# Fitting an antibody to the helical face of an XRE-family regulator

How can a binder grip a surface where acidic and basic side chains lie among small hydrophobic patches? Covering a charged group costs it water, so the binder must offer polar partners while also fitting the nonpolar surface nearby. Here the target is a bacterial DNA-binding transcriptional regulator of the XRE family, and the binder is an antibody Fv.

Target sequence: MKVSYNKLWKLLIDKNMKKTDLIEAVHTSPNTIAKMSKNENVSMDVIARICEYLNCDVGDIIEMIPDDGGDISEKK

Starting antibody: VH: QVQLQQSGPGLVKPSGTLSLTCAVSGASISGPFEWSWVRQSPGRGLEWIGGILLGGRTRYSPSLKSRVTMSVDQPKNQFSLHLTSVTAADTAVYYCARFGRSLSYWGQGTLVTVSS VL: DIQLTQSPSSLSVSVGDRVTITCRASQAISDLLAWYQQKPGKAPKLLLYAASNLQSGVPSRFSGSGSGTDFTLTISSLQPEDFATYYCQHDFLRYFFGGGTKVEIK

All structures and binding outcomes below come from computation, with no experimental measurement. Numbering runs sequentially along each chain. Each candidate is compared with the baseline, the best design up to that point.

## Heavy-chain Pro32→Val + Arg57→Met + Ser102→Tyr

Q: How do these three substitutions fare together?

A: They are predicted to be severely damaging. In the baseline, heavy-chain Pro32 rests against target Met17 and Asp21, heavy-chain Arg57 hydrogen-bonds to the backbone of target Glu52 and Tyr53, and heavy-chain Ser102 bonds to target Glu24. The candidate yields no reliable binding arrangement, and no single substitution can be blamed.

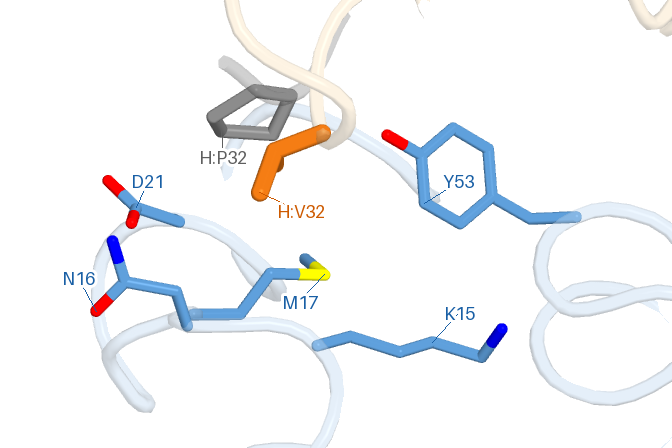
Heavy-chain Pro32→Val, laid onto the earlier pose near target Met17, Asp21 and Tyr53, with the old side chain gray, the new one orange and target residues blue. Dashes in these pictures mark polar contacts in a single prediction; the text counts only contacts that most of the models share.

## Heavy-chain Glu34→Ile + Leu103→Ser + light-chain Phe92→Trp

Q: What follows from changing both chains at once?

A: The candidate outperforms in silico and becomes the baseline. Light-chain Trp92 in CDR-L3 keeps phenylalanine's contacts with target Val26, His27 and Arg49, and its larger ring also reaches Glu52. Heavy-chain position 34 has no lasting target contact before or after, and position 103 only grazes target Glu24. Broader aromatic packing may help, but the substitutions share the credit.

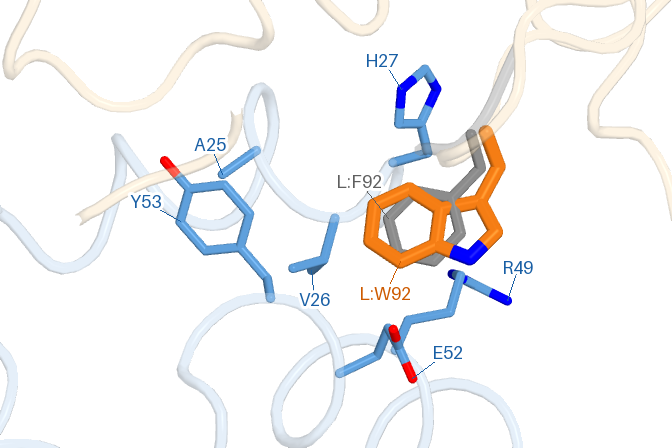
Light-chain Phe92→Trp beside target Val26, His27, Arg49 and Glu52.

## Heavy-chain Leu54→Phe + Arg101→Pro + light-chain Trp92→Phe

Q: What do these ring-bearing replacements do?

A: Together they are predicted to weaken binding. Heavy-chain Phe54 in CDR-H2 trades target Lys15 and Tyr53 for Asn16 and Met17. Heavy-chain Pro101 in CDR-H3, lacking a backbone NH and a polar side chain, loses arginine's hydrogen bonds to target Glu24 and Thr28. Light-chain Phe92 keeps tryptophan's partners. The lost bonds are a plausible cause, though not an isolated one.

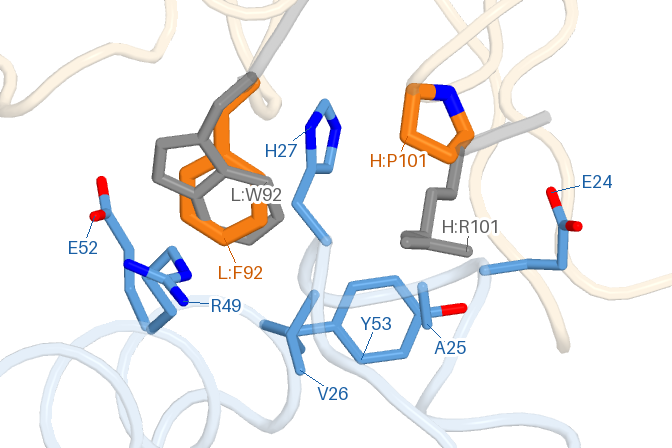
Light-chain Trp92→Phe and heavy-chain Arg101→Pro near target Glu24, His27, Arg49 and Glu52.

## Heavy-chain Gly100→Thr

Q: What does adding a side chain here in CDR-H3 do?

A: It is predicted to be advantageous, and joins the baseline. Glycine only brushes target Glu24 and His27, whereas threonine lies against Glu24 and hydrogen-bonds to it. Packing, the bond or reduced loop flexibility could each contribute.

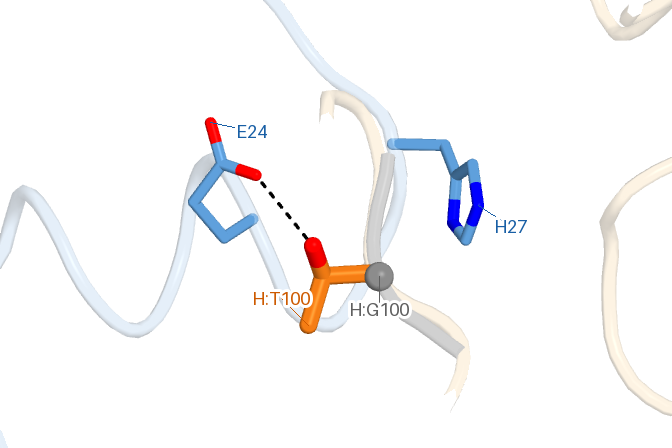
Heavy-chain Gly100→Thr beside target Glu24 and His27.

## Light-chain Leu32→Phe

Q: How does an aromatic ring fare in CDR-L1?

A: It underperforms in silico. Both side chains touch target His27 and Arg49, but the candidate loses the backbone-to-backbone bond between heavy-chain Arg101 and target Glu24, along with some CDR-H1 packing. The bulkier ring may shift how the antibody sits.

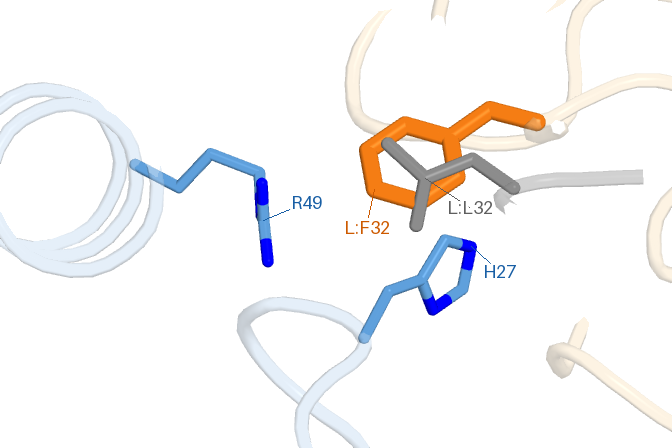
Light-chain Leu32→Phe beside target His27 and Arg49.

## Heavy-chain Arg101→Trp

Q: What happens when an indole replaces this arginine?

A: The substitution is predicted to be harmful. Tryptophan keeps the backbone bonds to target Glu24 and spreads onto Ile23, Ser29 and Pro30, but drops arginine's hydrogen bond to the backbone of target Thr28. Wider coverage apparently cannot make up for that bond or the lost positive charge.

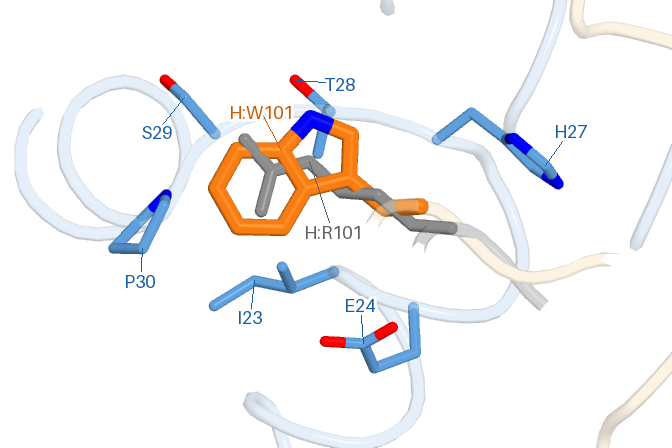
Heavy-chain Arg101→Trp among target Ile23, Glu24, His27, Thr28, Ser29 and Pro30.

## Heavy-chain Ser102→Arg

Q: How does a positive charge fare at this CDR-H3 position?

A: It is predicted to be highly damaging. Serine bonds to target Glu24 through both backbone and hydroxyl. Arginine could in principle form a salt bridge, yet no dependable complex emerges, suggesting that its length does not fit.

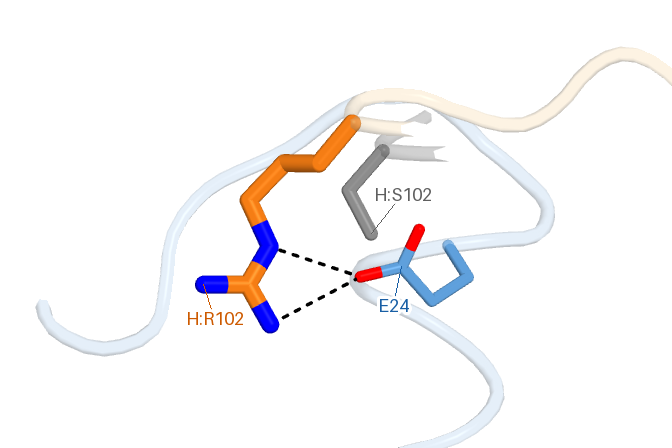
Heavy-chain Ser102→Arg with target Glu24.

## Heavy-chain Ile34→Leu

Q: What comes of swapping isomers in CDR-H1?

A: Leucine is predicted to be helpful and is carried forward. Isoleucine merely skims target Tyr53, and leucine has no persistent target contact. The contacts do not explain the gain; an effect on loop shape is possible.

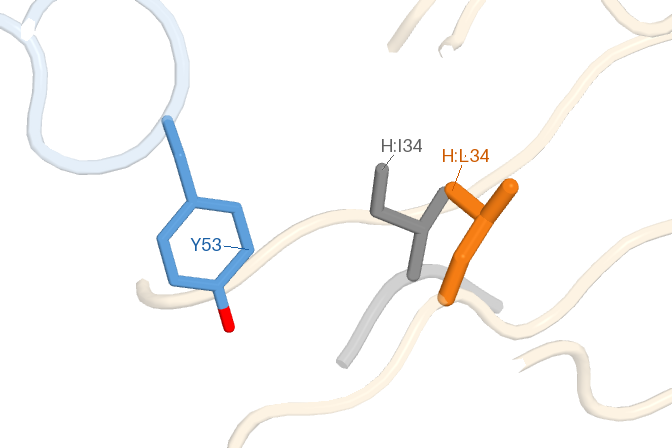
Heavy-chain Ile34→Leu with target Tyr53.

## Heavy-chain Pro32→Val + Arg57→His + Ser102→Asn

Q: How do these positions respond with histidine and asparagine in the mix?

A: The candidate underperforms badly in silico. It cannot be placed with confidence, so the fate of the baseline's hydrogen bonds to target Glu24, Glu52 and Tyr53 is unknown. Replacing heavy-chain Ser102 might suffice, but the other substitutions could contribute.

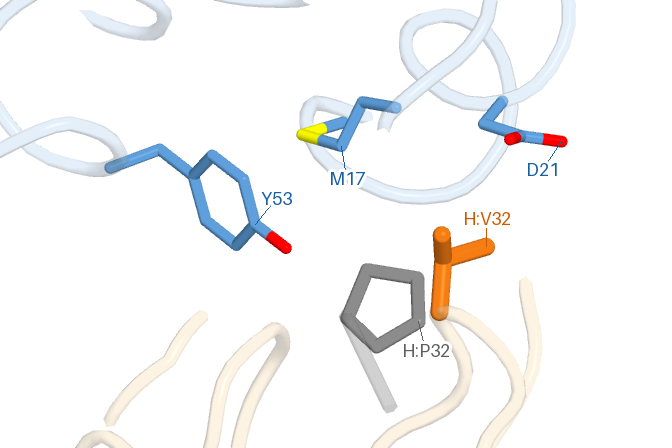
Heavy-chain Pro32→Val with target Met17, Asp21 and Tyr53.

## Light-chain Leu32→Phe

Q: What does this substitution do now that the baseline has heavy-chain Leu34?

A: It is predicted to weaken binding greatly. The ring again meets target His27 and Arg49. New hydrogen bonds appear elsewhere, but heavy-chain Thr100 loses its bond to target Glu24, and heavy-chain Pro32 its contacts with target Met17 and Tyr53. Again, local bulk seems to disturb the wider interface.

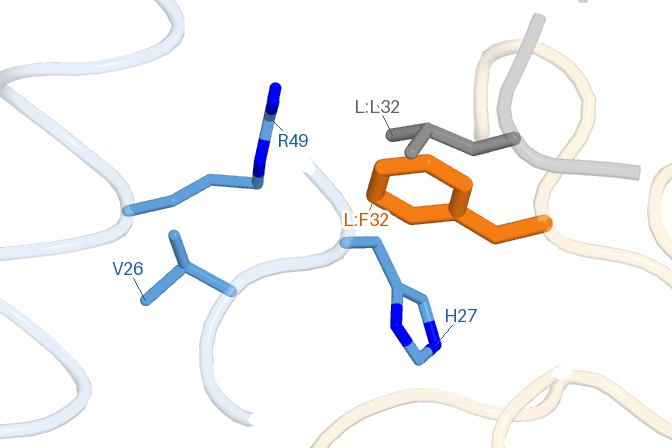
Light-chain Leu32→Phe near target Val26, His27 and Arg49.

## Heavy-chain Ser102→Gln

Q: How does a neutral amide compare with the hydroxyl?

A: Glutamine is predicted to be very harmful. Although it can donate hydrogen bonds, as serine does to target Glu24, no trustworthy pose results. Every replacement tried here is larger than serine, which points to limited room.

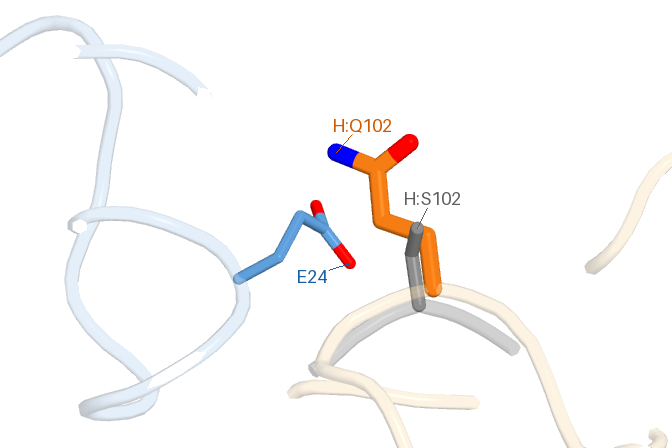
Heavy-chain Ser102→Gln, laid onto the earlier pose beside target Glu24.

## Heavy-chain Thr100→Ala

Q: What happens when this side chain shrinks to a methyl?

A: Alanine is predicted to strengthen binding and enters the baseline. It gives up the hydrogen bond to target Glu24 but still packs there. Heavy-chain Phe33 gains contacts with target Asp21, Ala25 and Tyr53, while heavy-chain Pro32 releases target Met17 and Tyr53. Since alanine beats threonine, which beats glycine, compact packing probably matters more than the hydroxyl.

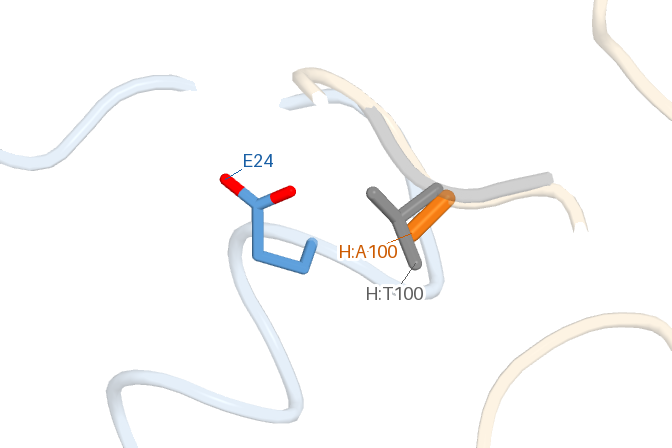
Heavy-chain Thr100→Ala beside target Glu24.

## Heavy-chain Arg101→Tyr

Q: How does a phenol fare in arginine's place?

A: The predicted damage is large. Tyrosine retains the backbone bonds to target Glu24 but loses the Thr28 bond and Ile23 contact. The salt bridge from heavy-chain Arg59 to target Glu52 also disappears, so the disruption seems to spread beyond CDR-H3.

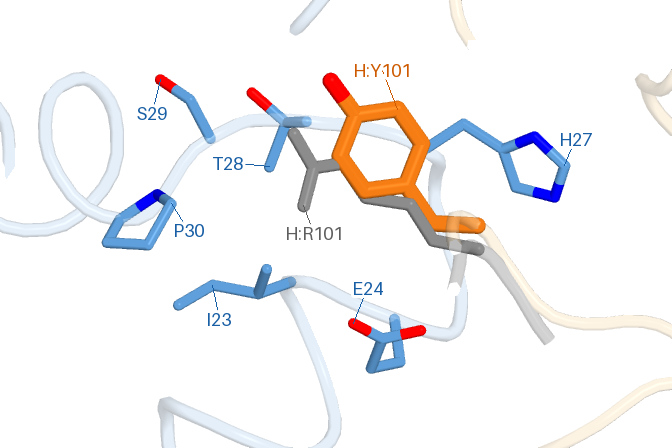
Heavy-chain Arg101→Tyr near target Ile23, Glu24, His27 and Thr28.

## Heavy-chain Arg101→His

Q: And an imidazole at the same position?

A: Histidine underperforms by a wide margin in silico. It keeps the backbone bonds to target Glu24 and adds a bond to His27, but reaches neither Ile23 nor Thr28. The heavy-chain Arg59 salt bridge is lost again. Every replacement for heavy-chain Arg101 forfeits the bond to target Thr28, suggesting that arginine's long, flexible donor suits this spot.

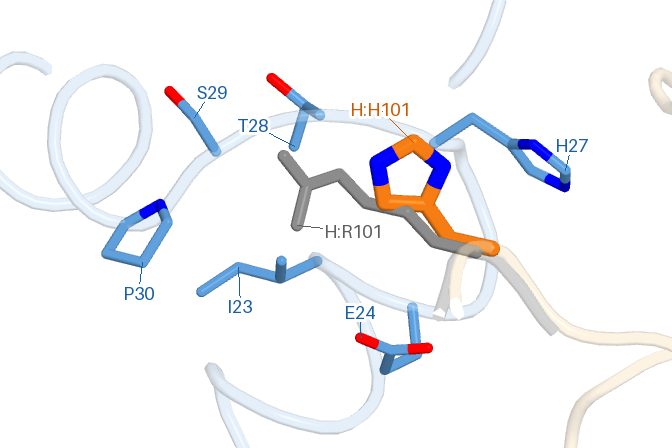
Heavy-chain Arg101→His near target Ile23, Glu24, His27 and Thr28.

## Heavy-chain Phe33→Ile

Q: What does a branched aliphatic side chain do here in CDR-H1?

A: It is predicted to weaken binding sharply. Phenylalanine covers target Asp21, Glu24 and Ala25, while its backbone bonds to target Tyr53. Isoleucine keeps only the Glu24 and Ala25 contacts, and the Tyr53 bond passes to heavy-chain Pro32. Packing by heavy-chain Leu53, Ala100 and Arg101 also thins, so the ring may help seat neighbouring loops.

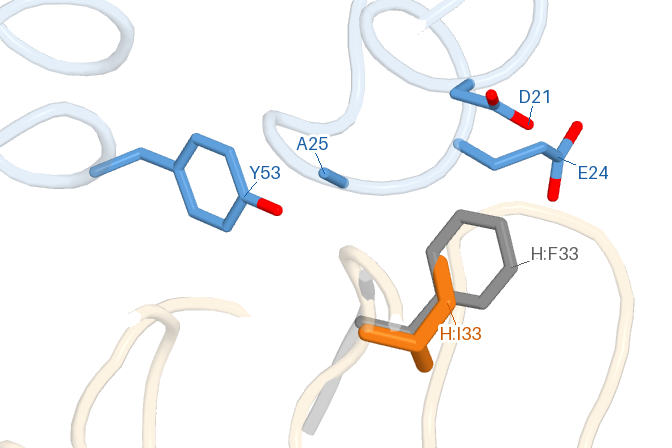
Heavy-chain Phe33→Ile near target Asp21, Glu24, Ala25 and Tyr53.

## Heavy-chain Phe33→Leu

Q: How does leucine fare at that position?

A: It is predicted to be harmful, though less so than isoleucine. It too misses target Asp21 and cedes the Tyr53 bond to heavy-chain Pro32, but CDR-H3 keeps its packing. Hydrophobicity alone appears insufficient without the ring's breadth.

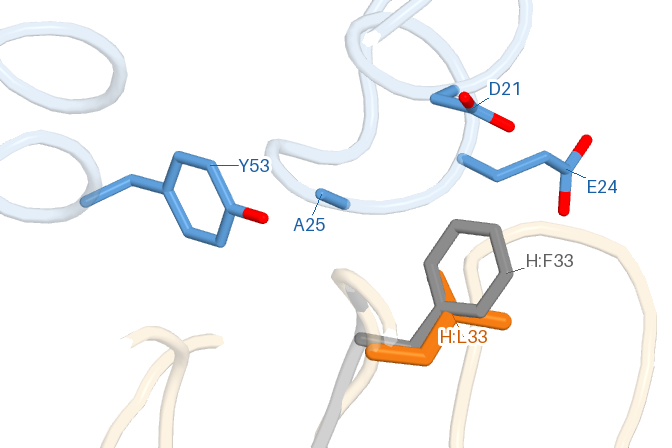
Heavy-chain Phe33→Leu near target Asp21, Glu24, Ala25 and Tyr53.

## The resulting design

The best design is the baseline established by heavy-chain Thr100→Ala. Relative to the start, it carries heavy-chain Glu34→Leu + Gly100→Ala + Leu103→Ser + light-chain Phe92→Trp. It far outperforms the start in silico, and its interface is modelled with confidence.

Final antibody: VH: QVQLQQSGPGLVKPSGTLSLTCAVSGASISGPFLWSWVRQSPGRGLEWIGGILLGGRTRYSPSLKSRVTMSVDQPKNQFSLHLTSVTAADTAVYYCARFARSSSYWGQGTLVTVSS VL: DIQLTQSPSSLSVSVGDRVTITCRASQAISDLLAWYQQKPGKAPKLLLYAASNLQSGVPSRFSGSGSGTDFTLTISSLQPEDFATYYCQHDWLRYFFGGGTKVEIK

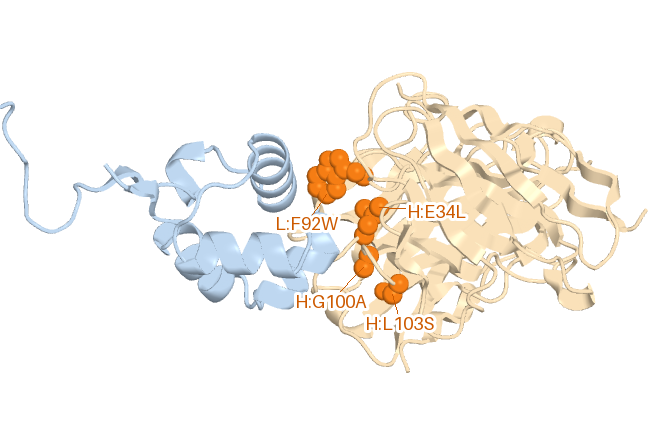
The final complex, with the target pale blue, the binder pale orange and side chains that differ from the start as orange spheres.

## What this target wants

The predictions favor a close fit around target Glu24: a compact alanine at heavy-chain 100, arginine at 101 reaching the target Thr28 backbone, and a small serine hydroxyl at 102. They also favor an aromatic ring at heavy-chain 33 across target Asp21, Glu24 and Ala25, and leucine over isoleucine at heavy-chain 34.

Around target Glu52 and Tyr53, the model uses heavy-chain Arg57 and Arg59 for polar contacts and heavy-chain Leu53 and Leu54 for packing. Target His27 meets light-chain Leu32 and Asp91, while light-chain Trp92 covers target Val26, Arg49 and Glu52. Of these binder residues, only light-chain Leu32 is tested alone.

The predictions argue against enlarging heavy-chain Ser102, putting rings at heavy-chain 101, removing the ring at heavy-chain 33, or placing phenylalanine at light-chain 32. Extra contacts or hydrogen bonds do not by themselves bring stronger predicted binding.